Interviewer: The target is a bacterial cysteine-rich CPCC domain-containing protein, with this sequence: MGNTKLCCACAAPLTPDFVGPNPNCCRHCTDEQGNVRPRETIQAGLAQWFRTWQPNLDDETAMVRAEHYMKAMPHWA

The starting design is an 85-residue minibinder: HPHPFIFDPEIREKIVEFIKNGDEEKLLELAKDEKNRIILVQFLIMLLAMKGEFELAREVWREGGERAEKMIRRLLRRLRREVFN

Structure prediction before any mutation:
């Protein structure tokens, strides 16, 4: 039975590689105090990873995908 | 900045193939492994969010792998219609 929780801001698995000071968010979505980073910062990071998976994806499309992906997250809902 | 997703292109390709073929049993077998299940969940959230199905995508986020069988069966029927229409 896998009970790995997902980051409320980006759905990253909260495994030891991602755990940070906020119990509900991964360390990549928070600062050192556990505060969730600005929405635009997380959006840009997600867009860059979408382009890693689809190298021909232009920047504007990647940013729109990141925006839609974030709307599905409880933190940004 | 490290990526938030588990990057495994072989598993991602299998997930895409299984969804396109409607191969529910193979998706369920793949999801028995926790890492592969997380990859599947992240992929489903992205796919549903891109189609504007935000409430359904949040359900996938919340349910995760706990009810994978029910979730995969429900979502596979919906995703096949939308992917192939």
């Amino acid at each position: 039975m896998g009970n790995t929780k997902l980051c409320c801001a980006c759905a990253a698995p909260l495994t030891p590689d991602f755990v940070g000071p906020n119990p509900n968010c991964c360390r990549h979505c928070t600062d050192e105090q556990g505060n969730v980073r600005p929405r635009e910062t997380i959006q840009a990071g997600l867009a860059q990873w979408f382009r890693t998976w689809q190298p021909n994806l232009d920047d504007e499309t990647a940013m729109v995908r990141a925006e839609h992906y974030m709307k599905a997250m409880p933190h940004w809902a | 900045h490290p990526h938030p997703f588990i990057f495994d292109p072989e598993i991602r390709e299998k997930i895409v193939e299984f969804i396109k073929n409607g191969d529910e049993e193979k998706l369920l077998e793949l999801a028995k492994d926790e890492k592969n299940r997380i990859i599947l969940v992240q992929f489903l959230i992205m796919l549903l969010a891109m189609k504007g199905e935000f409430e359904l995508a949040r359900e996938v986020w919340r349910e995760g792998g706990e009810r994978a069988e029910k979730m995969i069966r429900r979502l596979l029927r919906r995703l096949r219609r939308e992917v192939f229409n």

Where do they meet?

Designer: Everything said here about structures and binding comes from computed predictions, with nothing measured. The binder's opening loop and third helix cover a largely aromatic target surface formed by Trp49, Phe50, Trp53 and Tyr69, bordered by Arg65 and His68. From the fourth helix, binder Trp61 settles among target Leu6, Cys7, Cys8, Ala11, Met73 and Pro74. Each round changes the best binder so far, the parent sequence, and is judged against it.

Interviewer: What happens with H1G and M46I?

Designer: The pair is predicted to be tolerated, without gain, so the parent sequence stays. In the binder's opening loop, glycine gives up the contact and backbone hydrogen bond that His1 makes with target His28, suggesting these are dispensable. In the third helix, isoleucine lies against target Phe50 and Tyr69, as methionine does.

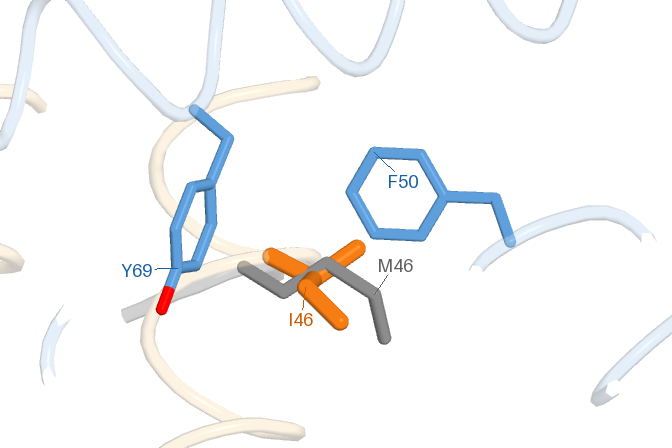
M46I beside target Phe50 and Tyr69, with the old side chain gray, the new one orange and target residues blue. In every panel, a dashed line is a polar contact in that particular model; the text goes by what most predictions agree on, which may be fewer bonds.

Interviewer: How about M46F with G65M?

Designer: This design is predicted to bind better and becomes the parent sequence. Binder Phe46 still meets target Phe50 and Tyr69, where an aromatic ring may fit well. In the fourth helix, Met65 adds contact and a backbone hydrogen bond with target Asn3, whereas glycine has no stable partner. Binder Phe5 and Ile45 lose some contacts, and either change could account for the net gain.

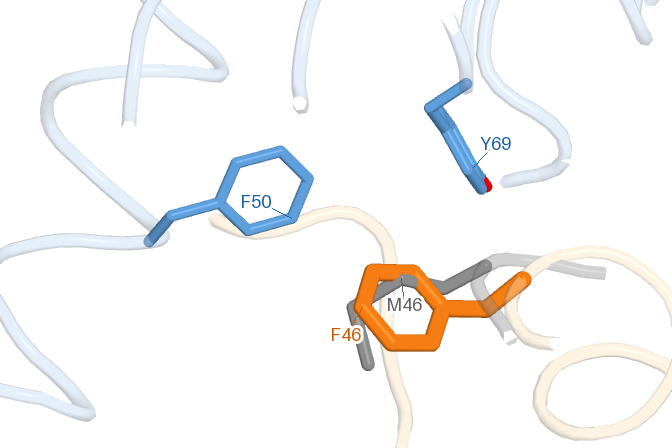
M46F with target Phe50 and Tyr69.

Interviewer: What does E66Y do?

Designer: It scores about level with the parent sequence and is not kept. Glu66, in the binder's fourth helix, rests against target Asn3. Tyrosine only grazes that residue, so its large ring finds little to cover.

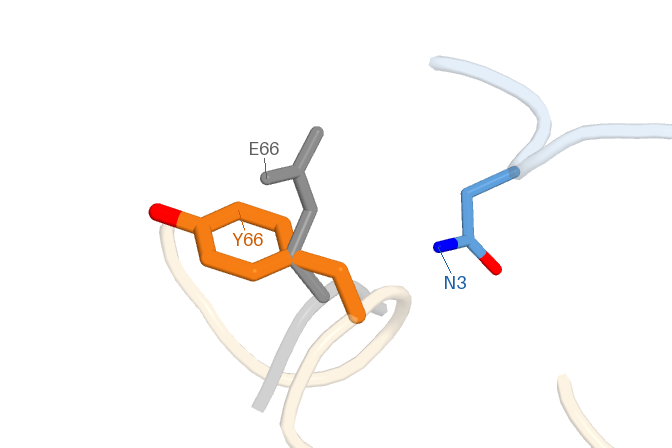
E66Y near target Asn3.

Interviewer: And E34D?

Designer: The modelled interaction is essentially unchanged, and Glu34 stays. From the binder's third helix, glutamate hydrogen-bonds to target Thr4, including its backbone. The shorter aspartate loses those bonds, while binder Met65 picks up target Leu6. The bonds may be worth little, or the new contact may offset their loss.

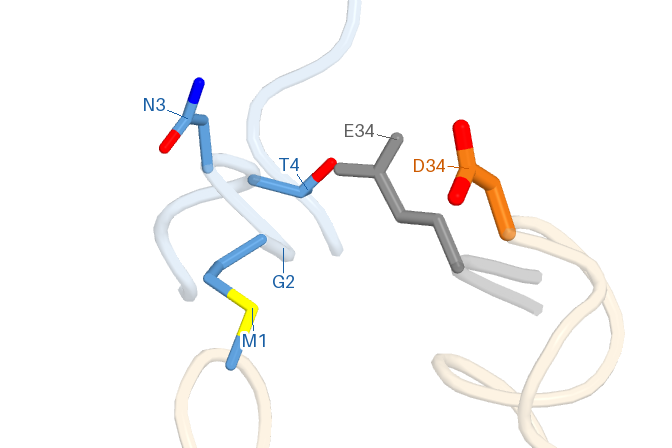
E34D with target Met1, Gly2, Asn3 and Thr4.

Interviewer: How does M50D fare?

Designer: It is predicted to be advantageous and is carried forward. Met50, in the binder's third helix, leans on target Arg65, His68 and Tyr69. Aspartate trades those contacts for a salt bridge with Arg65, and pairing opposite charges probably suits this spot better. Nearby, binder Ile45 gains contact with target Tyr69 and binder Ala49 with target His68, although binder Trp61 loses some of its contacts.

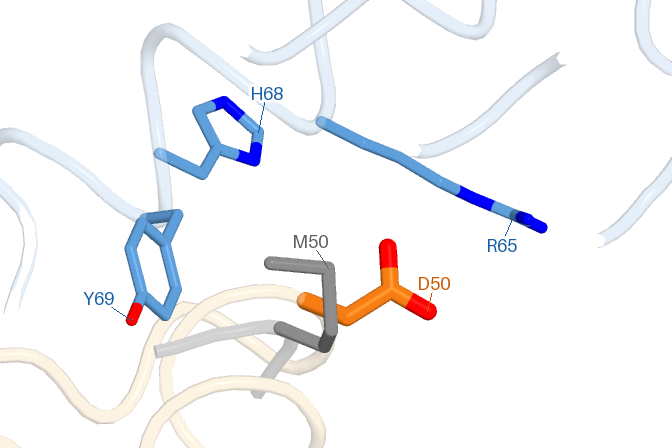
M50D beside target Arg65, His68 and Tyr69.

Interviewer: What comes of combining A49V, F54Y and R58E?

Designer: The design is predicted to bind far worse, so none is kept. In the binder's third helix, Val49 touches target Tyr69 as well as His68, while binder Phe46 loses Tyr69. In the fourth, Tyr54 hydrogen-bonds to target His68 but leaves Lys71. Binder Glu58 loses arginine's hydrogen bond to the target Lys71 backbone and most of its contact with Ala72 and Ala77. This round cannot divide the blame.

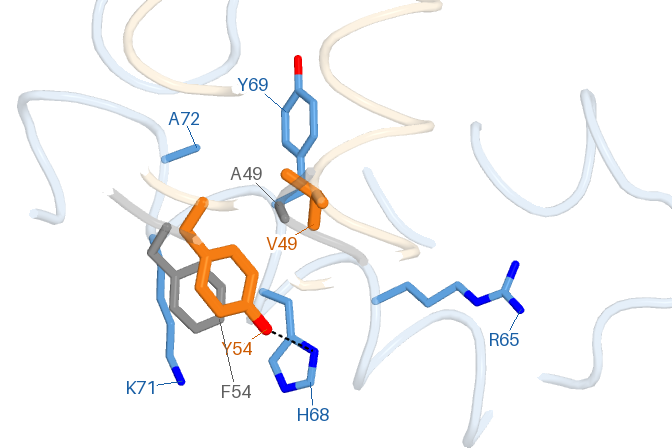
A49V and F54Y with target Arg65, His68, Tyr69, Lys71 and Ala72.

Interviewer: What about M65W?

Designer: The modelled interaction gets weaker, and Met65 remains. Methionine here lies against target Leu6, whereas tryptophan meets target Met1. Binder Glu34 also loses its bond to the target Thr4 backbone, and binder Ala49 parts from target His68, suggesting that the bulky ring shifts how the binder sits.

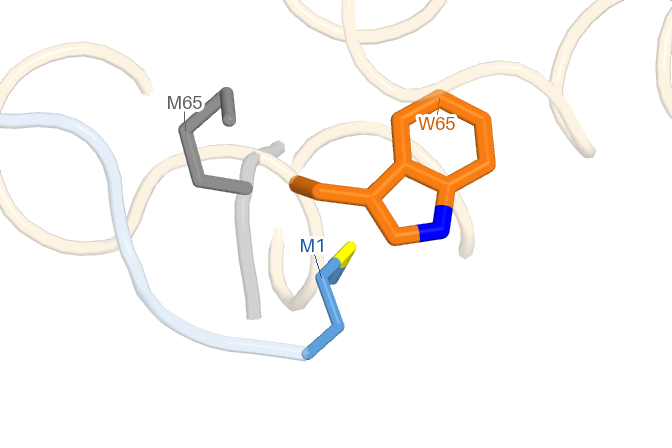
M65W near target Met1, with the old binder laid onto the new pose.

Interviewer: And H3V?

Designer: It is predicted to be tolerated, with no advantage, and is left behind. His3, in the binder's opening loop, has no consistent partner in this parent sequence, and valine only brushes target Phe18, so little is exchanged.

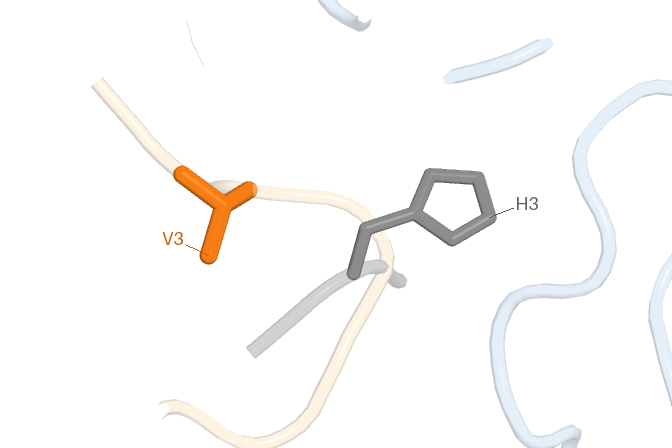
H3V, with the old binder laid onto the new pose and no target residue close enough to draw.

Interviewer: What is the outcome for A49M?

Designer: It scores far below the parent sequence and is dropped. Binder Ala49 touches just target His68, while methionine extends to Tyr69, Lys71 and Ala72 too. Meanwhile binder Phe54 loses target His68 and Lys71. The longer side chain seems to win its contacts by crowding out a neighbour.

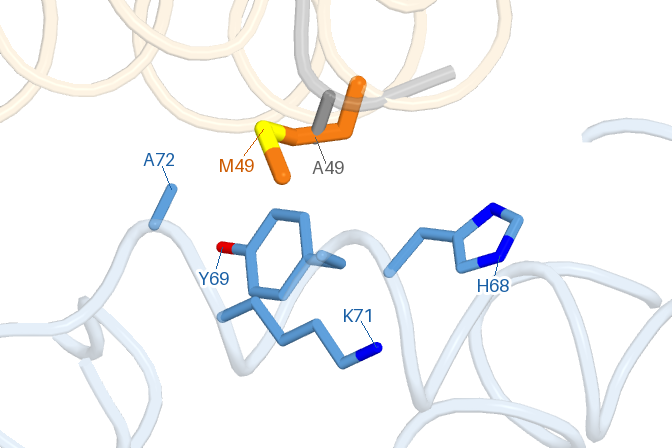
A49M among target His68, Tyr69, Lys71 and Ala72.

Interviewer: And A49L, at the same position?

Designer: Leucine is predicted to be severely damaging, so alanine stays. The binder cannot be placed reliably on the target, leaving no new contacts to interpret. A shortage of room beside target His68 would fit both this result and the methionine one, but that is an inference.

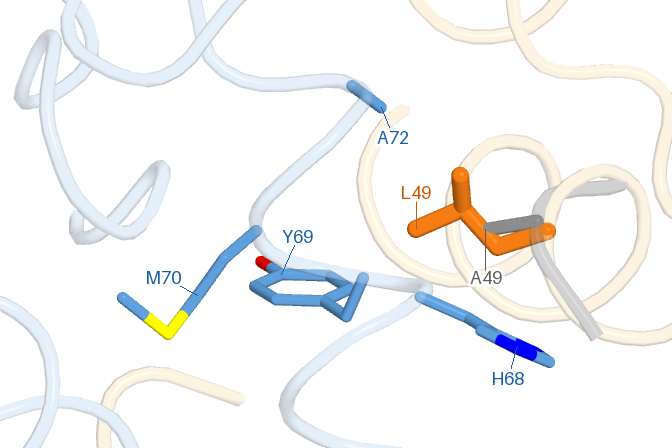
A49L laid onto the earlier design's pose, with target His68, Tyr69, Met70 and Ala72.

Interviewer: How do P2L, F46W and F54N do together?

Designer: The modelled interaction gets much weaker, and the parent sequence stands. Binder loop position 2 switches from target Phe18 to Gln48. Binder Trp46 keeps target Phe50 and Tyr69 but loses Arg65. The small, polar Asn54 only skims target His68, Lys71 and Ala72, where phenylalanine rests against the first two. Losing that nonpolar cover may matter, though no change is isolated here.

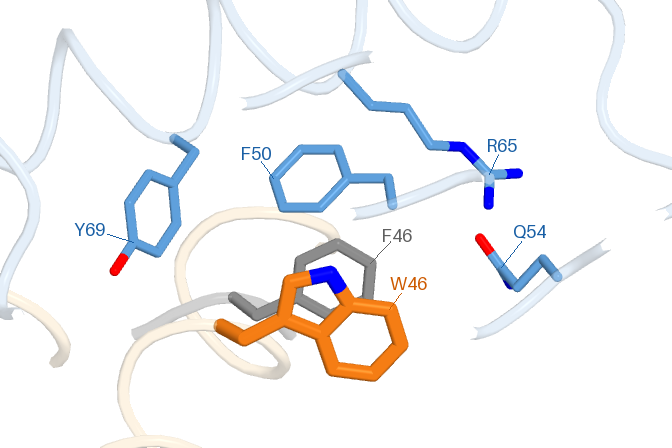
F46W with target Phe50, Gln54, Arg65 and Tyr69.

Interviewer: What does F46E do alone?

Designer: It is predicted to bind about as well, and Phe46 is retained. Glutamate still lies along target Phe50 and Tyr69 and forms a salt bridge with target Arg65. The charge pairing may compensate for the missing ring, so an aromatic residue does not appear essential here.

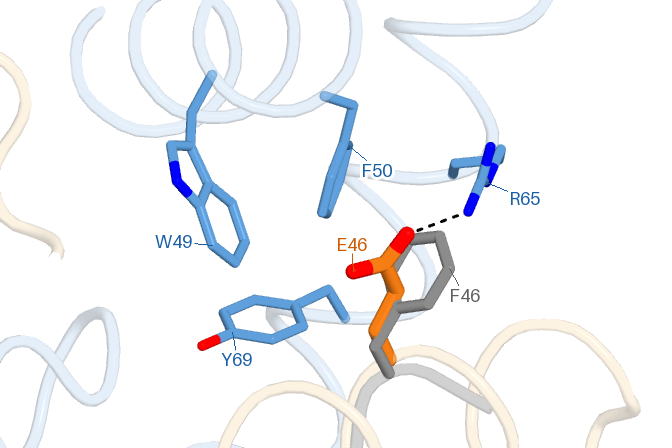
F46E beside target Trp49, Phe50, Arg65 and Tyr69.

Interviewer: What about R37K, I45V and F54S?

Designer: That set scores far below the parent sequence and is discarded. In the binder's third helix, Lys37 hydrogen-bonds to target Asn3, which arginine hardly reaches, while the shorter Val45 keeps target Tyr69 but loses Met73. Binder Ser54 has no lasting contact, and binder Trp61 loses its bond to the target Cys7 backbone. Reduced nonpolar contact at 45, 54 or both is a plausible cause.

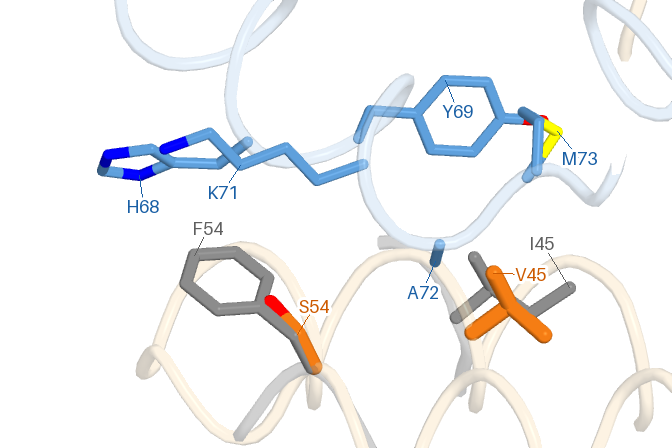
I45V and F54S with target His68, Tyr69, Lys71, Ala72 and Met73.

Interviewer: And F54L with R58S?

Designer: Together they are predicted to be tolerated, though they do not replace the parent sequence. Binder Leu54 gives up target His68 but holds Lys71. Binder Ser58 hydrogen-bonds to the target backbone at Ala72, in place of arginine's bond at Lys71. A sizeable nonpolar residue and a hydrogen-bond donor may be enough for this part of the fourth helix.

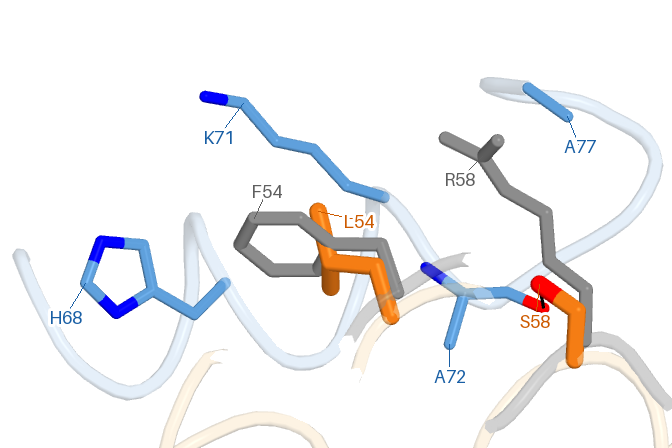
F54L and R58S with target His68, Lys71, Ala72 and Ala77.

Interviewer: What happens with A49F and R58E?

Designer: This variant is predicted to bind far worse, and neither change survives. Binder Phe49 spreads beyond target His68 to Phe50, Arg65 and Tyr69, while binder Glu58 bonds to target His68 instead of the Lys71 backbone. Binder Ile38 loses target Pro13, binder Phe46 loses target Tyr69, and binder Gln42 loses its bond to the target Ala11 backbone. The third helix may be pushed aside, though either change could contribute.

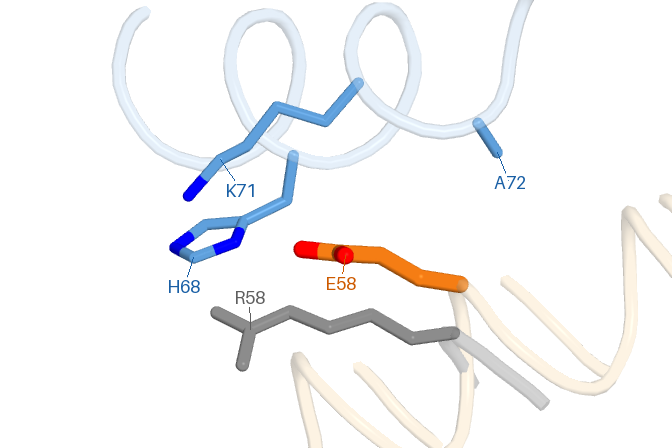
R58E with target His68, Lys71 and Ala72, the old binder laid onto the new pose.

Interviewer: How about I6F, R12H and F43Y?

Designer: The modelled interaction gets stronger, and all three enter the parent sequence. None of the replaced residues holds a stable target contact going into this round. Now binder Phe6, in the opening loop, meets target Pro13, while His12 in the first helix and Tyr43 in the third both lie against target Trp53. Rings generally pair well with proline and tryptophan, which may explain the gain, but individual contributions are unknown.

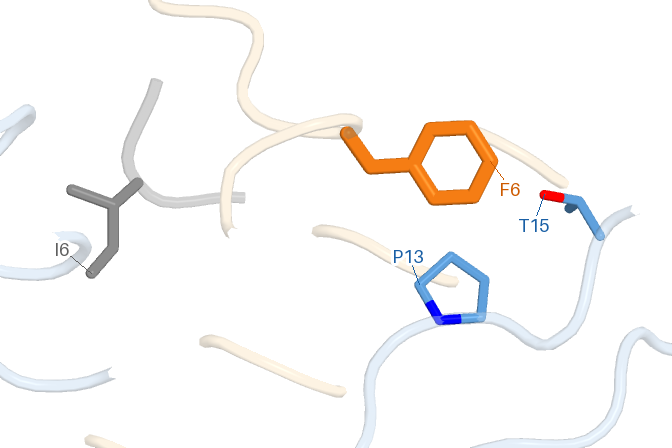
I6F near target Pro13 and Thr15, with the old binder laid onto the new pose.

Interviewer: What does D50Y do?

Designer: It is predicted to be damaging, so Asp50 stays. Tyrosine touches target Arg65 but cannot form the salt bridge, and binder Phe46 loses contact with target Gln54. With both methionine and tyrosine scoring below aspartate, negative charge looks like the useful feature.

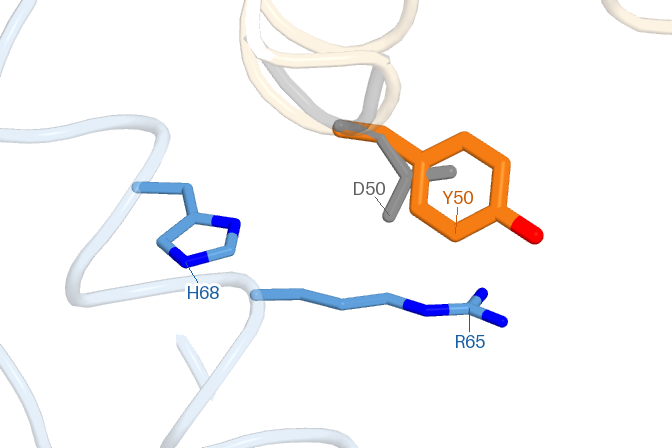
D50Y beside target Arg65 and His68.

Interviewer: Which design comes out best overall?

Designer: The one carrying I6F, R12H, F43Y, M46F, M50D and G65M. It is predicted to bind far better than the start, with a confidently modelled interface. Its sequence is: HPHPFFFDPEIHEKIVEFIKNGDEEKLLELAKDEKNRIILVQYLIFLLADKGEFELAREVWREGMERAEKMIRRLLRRLRREVFN

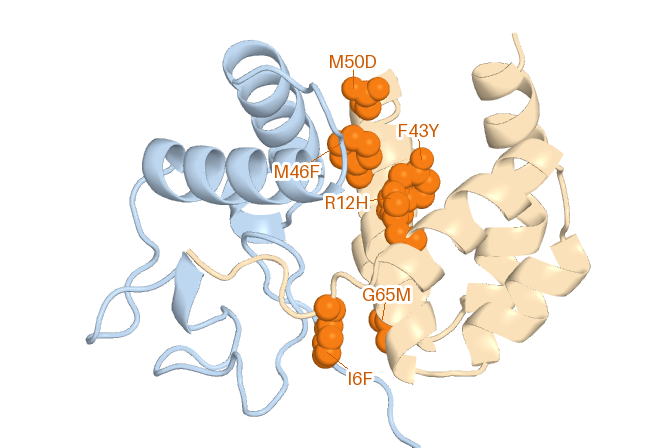
The whole final complex, target pale blue and binder pale orange, with side chains that differ from the start as orange spheres.

Interviewer: So what does this target want from a binder?

Designer: The predictions favor a largely nonpolar face on the binder's third and fourth helices, with aspartate at 50 opposite target Arg65 and a small alanine at 49 against target His68. Those two preferences have the clearest support from single changes.

Binder position 46 accepts phenylalanine or glutamate against target Phe50 and Tyr69. Combined changes point to phenylalanine or leucine at binder 54, a donor to the target backbone at 58, methionine at 65, and rings at 6, 12 and 43 to cover target Pro13 and Trp53. Binder Trp61 sits among the target's Cys7, Cys8 and Met73, and binder Gln42 bonds to the target backbone, but neither is varied, so their importance is inferred from structure alone.

The predictions argue against enlarging binder position 49, removing the charge at 50 or placing tryptophan at 65, and less certainly against small polar residues at 54. They favor added contact where it leaves the neighbouring side chains seated on the target.